The target was RNA polymerase subunit sigma-24 from Candidatus Magasanikbacteria: MLSNESDLIRESQEGGNEAFGELYDEYIQKIYKFVYFKTHHKEVAEDLTSKAFIKAFEKIKSYDSRKASFSTWLYGIARNTVIDYYRTKKLNINVEDVWDLPAKNGLLEDVDNRMKLEEVGKHLKTLDVGQREIIIMRVWDDLSYKEIAQIMNKSEANCRMMYMRAVGKLKENVPFAVYVALLLNNLKN

The starting design was a 63-residue minibinder: MRRPTSRERREARERLVAIFDALQLLGEREKRGEDTEDDRLAKILLLALFRLKTRSRVSRIEI

A model of the two together, with the target as the first chain:
């Protein structure tokens, strides 16, 4: 149990996402085990656990400690997520496909992905060489700051600061959707 | 299998927080009626990435 859980909850309700990250870290294994015991399928439990935490993130501003403990509230969301899965399972295996496929099939009317990638390339070129390299190494190659520091012959703190500055500059210069896709390295996976 | 180091945990937390920051910004734009198709595409990608991060986080748990 986190000794400062009440503070983390309040900070999360005020938009403090670092605080929500700490709540996630505290509860992620507990919620996964709970969901796994109800579904008996690792991949389904992983997916439903992810959905439960997104719902919790979206609803945390409405959490009321006078009605339930945070733990009780979070497990309730997870339970309802499992129930909803089974309710729809009989009717629509394709719900999972729609969740996974919008970029491939449903978004062909929005097939400007090539144009968006070209636009990102232009914005990457506005970064200096070091900034561009650290973005690529962190986001595309998933290298740790220790590894990047060795490659660039710089301190880890310097590399972290360079990365933060490069990210900040990209946020100013690219459509938000394209920046998020690049930053979070979906293409590496 | 391997337990992450304190540094690896901090870096994983930082990437997780970036996802939440982006989702929060998208949510604020949606509340103002300013969301676009690009916003909706970004949300799909963010949720997919969060799903992968959660999968990675829990795949080592033995039941």
């Amino acid at each position: 149990m986190l000794s400062n859980e009440s503070d983390l909850i309040r900070e999360s309700q005020e938009g403090g996402n670092e605080a929500f990250g700490e709540l996630y870290d505290e509860y992620i294994q507990k919620i996964y085990k709970f969901v796994y015991f109800k579904t008996h399928h690792k991949e389904v439990a992983e997916d439903l656990t992810s959905k439960a935490f997104i719902k919790a993130f979206e609803k945390i501003k409405s959490y009321d400690s006078r009605k339930a403990s945070f733990s009780t509230w979070l497990y309730g969301i997870a339970r309802n997520t499992v129930i909803d899965y089974y309710r729809t399972k009989k009717l629509n295996i394709n719900v999972e496909d729609v969740w996974d496929l919008p970029a491939k099939n449903g978004l062909l009317e929005d097939v400007d992905n090539r144009m968006k990638l070209e636009e990102v390339g232009k914005h990457l070129k506005t970064l200096d060489v070091g900034q561009r390299e650290i973005i690529i190494m962190r986001v595309w190659d998933d290298l740790s700051y220790k590894e990047i520091a060795q490659i660039m012959n710089k301190s880890e703190a310097n590399c972290r600061m360079m990365y933060m500055r490069a990210v900040g500059k990209l946020k100013e210069n690219v459509p938000f959707a394209v920046y998020v896709a690049l930053l979070l390295n979906n293409l590496k996976n | 299998m391997r337990r992450p180091t304190s540094r690896e945990r901090r870096e994983a937390r930082e990437r997780l927080v970036a996802i939440f920051d982006a989702l929060q910004l998208l949510g604020e734009r949606e509340k103002r009626g300013e969301d676009t198709e690009d916003d909706r595409l970004a949300k799909i990608l963010l949720l997919a990435l969060f799903r992968l991060k959660t999968r990675s986080r829990v795949s080592r748990i033995e039941i």

The site was a largely helical surface with a hydrophobic centre formed by target Phe20, Tyr24, Ile28, Phe53, Ile54 and Phe57. Target Asn17, Asp25 and Glu46 lined its polar rim. The binder laid two helices across this surface and extended its tail toward target Tyr32 and Tyr36. All structures and outcomes here were computed, and none reflects a measured affinity.

The binder with p.Arg60His + p.Ile63Phe was a stronger predicted hit than the starting design. In the binder's tail, Ile63 had rested against target Tyr32 and Tyr36. Phe63 kept both and reached target Lys33 and Phe37, whereas His60 only grazed target Gln29. A larger ring on an aromatic patch was the likelier explanation, although neither mutation was tested alone. This variant became the parent sequence.

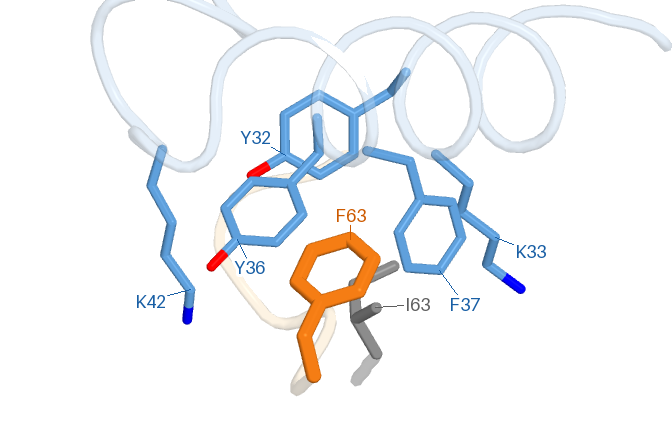
The p.Ile63Phe mutation, old side chain in gray and new in orange, with target Tyr32, Lys33, Tyr36 and Phe37 in blue. In every panel, a dashed line is a polar contact in that particular model; some don't hold up in repeat predictions, and the text doesn't count them.

The consequence of p.Phe20Leu + p.Thr54Val was strengthened predicted binding. In the first helix, binder Leu20 retained the contacts with target Asn17, Phe20 and Phe57. In the second, Val54 traded threonine's hydrogen bond to target Tyr24 for packing against that residue and target Ile28, which suggested that this spot suited a nonpolar side chain. Both mutations were carried forward.

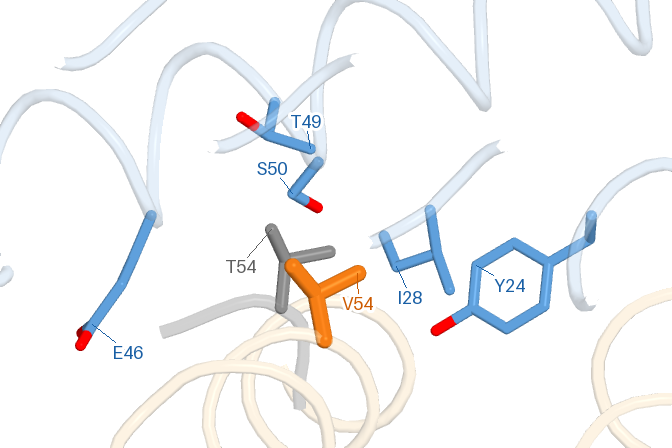
The p.Thr54Val mutation among target Tyr24, Ile28, Thr49 and Ser50.

With p.Ile19Phe + p.Ser56Pro, predicted affinity was lowered sharply relative to the parent sequence. Neither original residue had a steady target contact, and Phe19 merely brushed target Ile54. Proline, which lacks a backbone amide hydrogen, may have distorted the second helix: nearby, binder Val54 lost target Tyr24 and binder Val58 lost target Ile28.

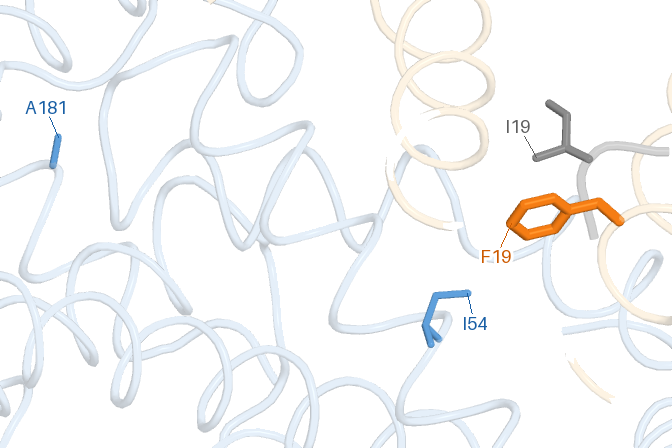
The p.Ile19Phe mutation with target Ile54 and Ala181.

The binder with p.Arg13Lys + p.Leu41Gln + p.Phe50Asn was a much weaker predicted hit than the parent sequence. Binder Phe50 had nestled among target Tyr24, Ser50, Phe53 and Ile54. Asn50 hydrogen-bonded to the serine but lost the aromatic neighbours, probably a poor exchange in a hydrophobic pocket. Lys13 kept the salt bridge to target Asp25 but not to Glu18, while binder position 41 remained out of steady contact.

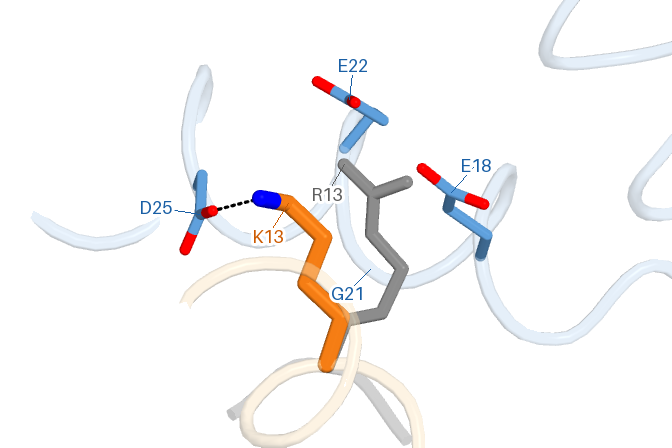
The p.Arg13Lys mutation beside target Glu18, Gly21, Glu22 and Asp25.

The consequence of p.Ala18His + p.Arg55Gln was essentially preserved binding in the prediction. His18 lost a marginal contact with target Leu184. Gln55 still lay against target Glu46 but could not form arginine's salt bridge, suggesting that this charge pair contributed little. The parent sequence was retained.

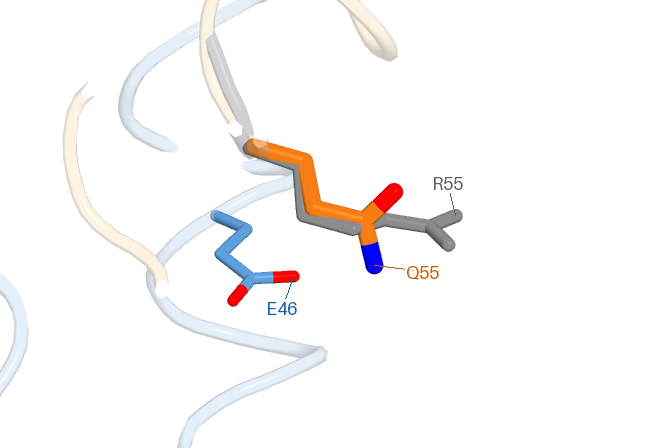
The p.Arg55Gln mutation beside target Glu46.

With p.Asp21Asn + p.Ile44Asp + p.Val58Trp, computed affinity fell far below that of the parent sequence. Previously, binder Asp21 had hydrogen-bonded to target Asn17, Val58 had fitted against target Ile28 and Tyr32, and binder Ile44 had lacked a steady partner. The variant could not be placed reliably on the target, so no new contacts could explain the loss. Crowding by tryptophan and helix destabilization by aspartate were both possible.

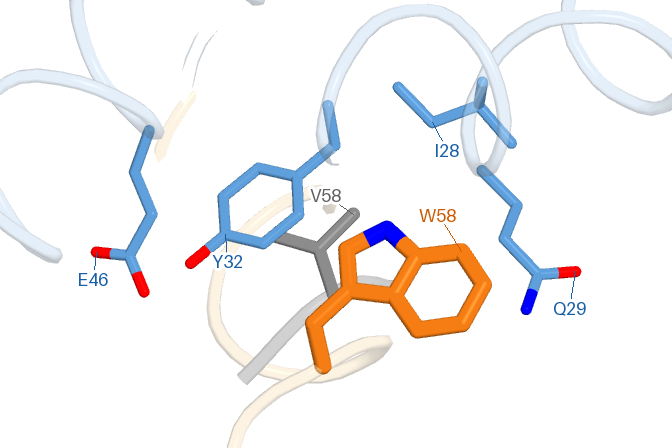
The p.Val58Trp mutation with target Ile28, Gln29, Tyr32 and Glu46.

The binder with p.Arg13Ile + p.Lys53Asn + p.Arg57Leu was a stronger predicted hit than the parent sequence. The arginines' salt bridges to target Glu18 and Asp25 disappeared, and Ile13 and Leu57 both packed against target Tyr24. Asn53 hydrogen-bonded to that same tyrosine, which lysine had only skimmed. As the pose shifted, binder Arg9 took over the pairing with target Asp25. Enclosing the tyrosine ring while satisfying its hydroxyl plausibly explained the gain, and all three mutations entered the parent sequence together.

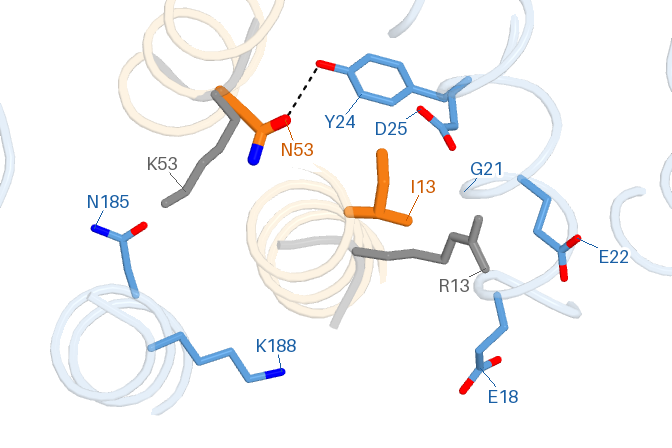
The p.Arg13Ile + p.Lys53Asn mutations with target Glu18, Gly21, Tyr24 and Asp25.

The consequence of p.Leu26Phe + p.Asp38Ser was little change in predicted binding. Binder position 26 moved from target Pro175 to Phe176 and Ala177, while the smaller Ser38 gave up most of aspartate's contact with target Asn173, Val174 and Pro175. Elsewhere, the binder gained packing on target Leu184 and lost some on Val178. These changes may have offset one another, and neither mutation was kept.

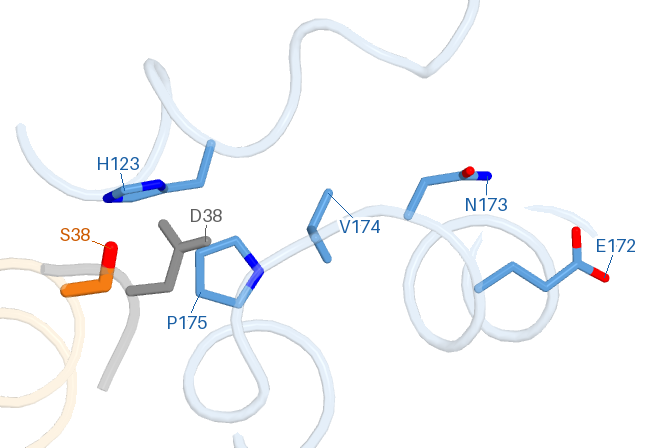
The p.Asp38Ser mutation near target Asn173, Val174 and Pro175.

With p.Ile13Tyr + p.Phe50Val, modelled affinity was lowered relative to the parent sequence. Val50 still touched target Ser50 and Ile54 but no longer reached Tyr24 or Phe53. Binder Tyr13 gained a hydrogen bond to the backbone of target Glu18 while leaving target Tyr24 and Asp25. Both mutations thus removed packing from the central tyrosine, a likely source of the loss.

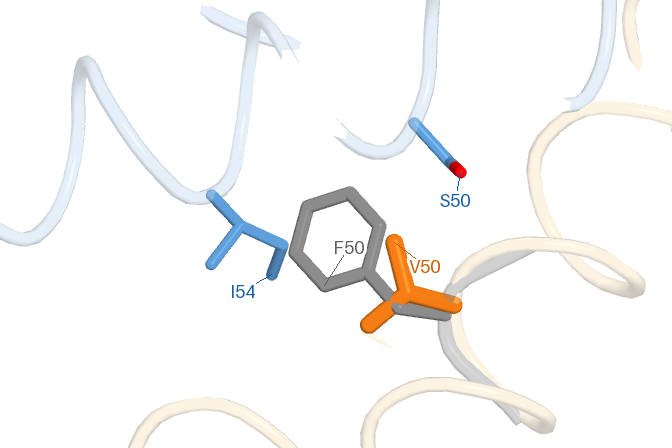
The p.Phe50Val mutation beside target Ser50 and Ile54.

The binder with p.Asp21Val + p.Glu37Pro + p.Val58Thr was predicted to be a far weaker hit than the parent sequence. Val21 touched target Asn17 without aspartate's hydrogen bond. Thr58 brought a hydroxyl to target Ile28 and Tyr32 and lost contact with target Gln29. Pro37, in the binder's second helix, lost a faint contact with target His123. The missing bond, the added polarity or backbone strain could each have contributed.

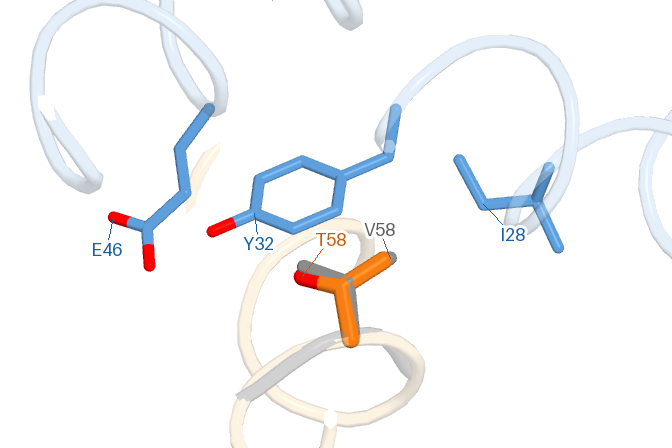
The p.Val58Thr mutation with target Ile28, Tyr32 and Glu46.

The consequence of p.Leu16Tyr + p.Ala18Ile was greatly weakened predicted binding. Tyr16 kept leucine's contact with target Tyr24 and added target Phe20 and Gly21, while Ile18 lost target Leu184. In the shifted pose, binder Val54 lost its backbone hydrogen bond to target Tyr24, and binder Arg51 approached the similarly charged target Lys51. The extra bulk on the first helix may have displaced the binder from a better fit.

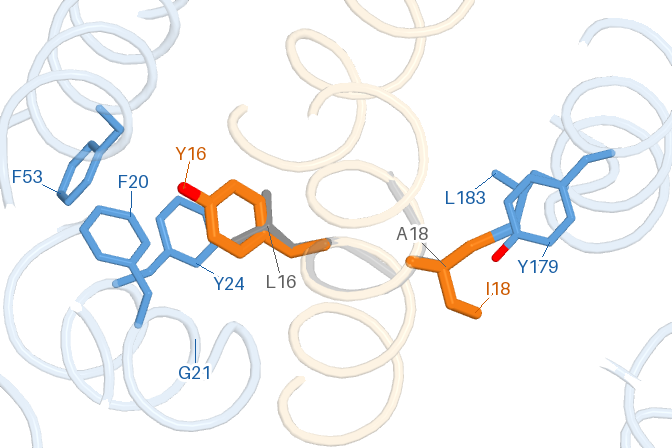
The p.Leu16Tyr + p.Ala18Ile mutations with target Phe20, Gly21, Tyr24 and Leu183.

With p.Asp38Glu + p.Arg55Ser + p.Glu62Gln, predicted affinity was neither clearly raised nor lowered. Glu38 let go of target Asn173 through Pro175, and binder Gln62 lost the salt bridge to target Lys42. Ser55 replaced the salt bridge to target Glu46 with a hydrogen bond, while binder Arg51 formed a new bridge to that glutamate, perhaps compensating. The parent sequence stayed unchanged.

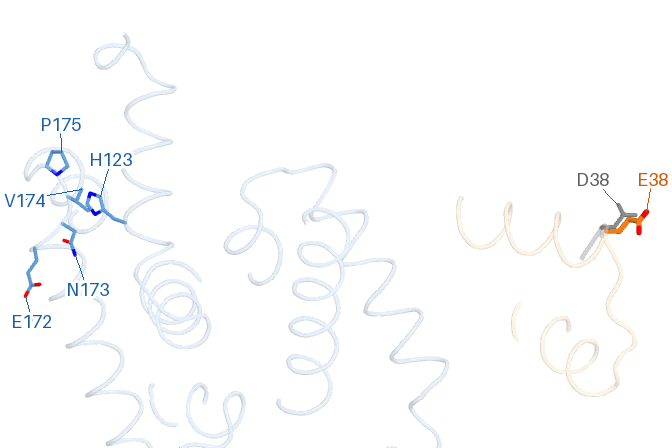
The p.Asp38Glu mutation near target His123, Asn173, Val174 and Pro175.

The binder with p.Asp38Trp + p.Leu47Asn + p.Phe50Thr was a much weaker computed hit than the parent sequence. No dependable pose emerged, leaving only the old contacts as a guide. Binder Leu47 and Phe50 had both covered target Ile54, so small polar replacements probably undermined the hydrophobic centre. Binder position 38 had tolerated serine and glutamate, but a penalty from the larger tryptophan could not be excluded.

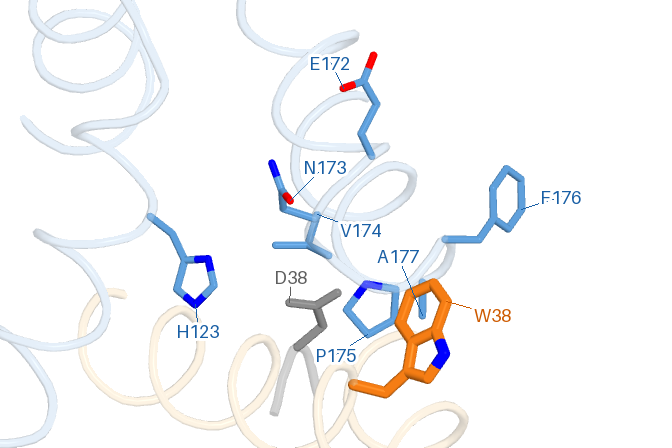
The p.Asp38Trp mutation laid onto the parent pose, with target Asn173, Val174 and Pro175.

The consequence of p.Ile13Arg + p.Val54Asn was weakened modelled binding. Arg13 regained its salt bridge to target Asp25 but lost isoleucine's packing on target Tyr24. Asn54 hydrogen-bonded to target Tyr24 and Ser50 but lost valine's packing against target Thr49 and Ser50. Together with the earlier gains, this suggested that nonpolar fit mattered more than polar bonds at one or both positions.

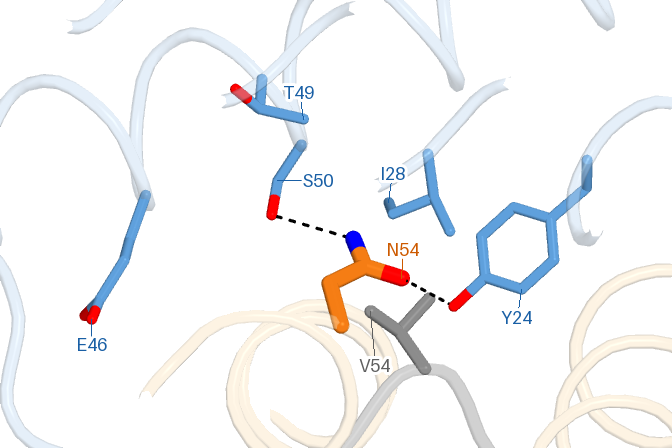
The p.Val54Asn mutation among target Tyr24, Ile28, Thr49 and Ser50.

With p.Arg15Lys + p.Leu25Glu, expected affinity stayed about level with that of the parent sequence. Binder Arg15 had hydrogen-bonded to target Asn185 and leaned on target Lys188, and Leu25 had touched target Ala177. Neither replacement held a steady contact, which implied that these interactions were dispensable. The mutations were not adopted.

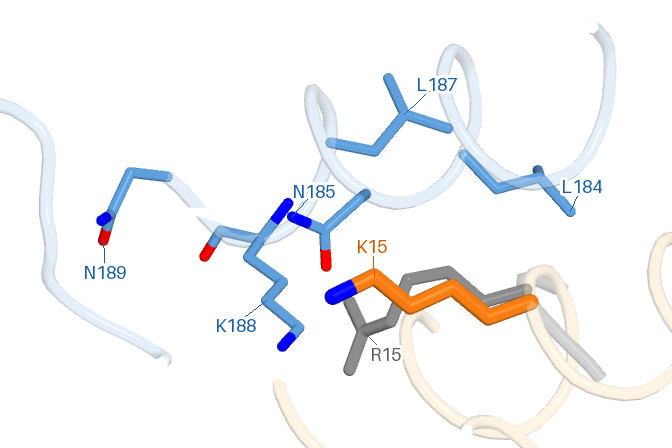
The p.Arg15Lys mutation near target Leu184, Asn185 and Lys188.

The best design combined p.Arg13Ile + p.Phe20Leu + p.Lys53Asn + p.Thr54Val + p.Arg57Leu + p.Arg60His + p.Ile63Phe. Its interface was modelled with confidence, and its predicted binding was far better than that of the starting design.

Its sequence was: MRRPTSRERREAIERLVAILDALQLLGEREKRGEDTEDDRLAKILLLALFRLNVRSLVSHIEF

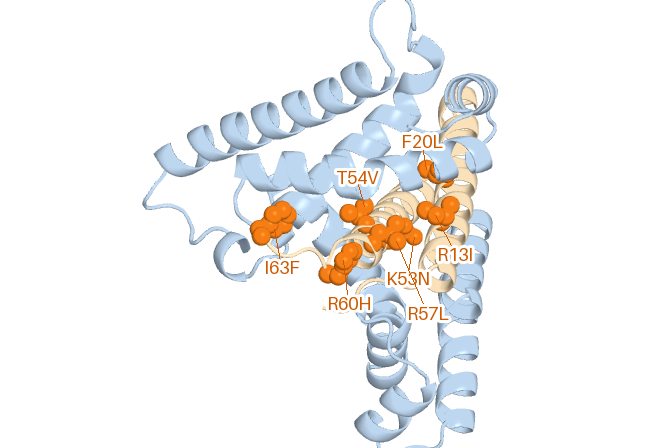
The final complex, with the target in pale blue, the binder in pale orange and the mutated side chains as orange spheres.

Overall, the predictions favored a binder that surrounded target Tyr24 and its hydrophobic neighbours, although every preference was inferred from mutations made in groups. On the binder, that meant an aromatic Phe50, aliphatic side chains at positions 13, 16, 20, 47, 54, 57 and 58, and Phe63 on the target's aromatic patch from Tyr32 to Phe37. The favored polar contacts joined binder Asn53 to target Tyr24, binder Asp21 to target Asn17, and binder Arg9 to target Asp25. Binder positions 15, 25, 26, 55 and 62 accepted the substitutions tried. The predictions disfavored variants with small or polar residues at binder position 50, polar ones at 47, 54 or 58, large aromatics at 13, 16 or 58, a replacement for Asp21, or proline in the second helix.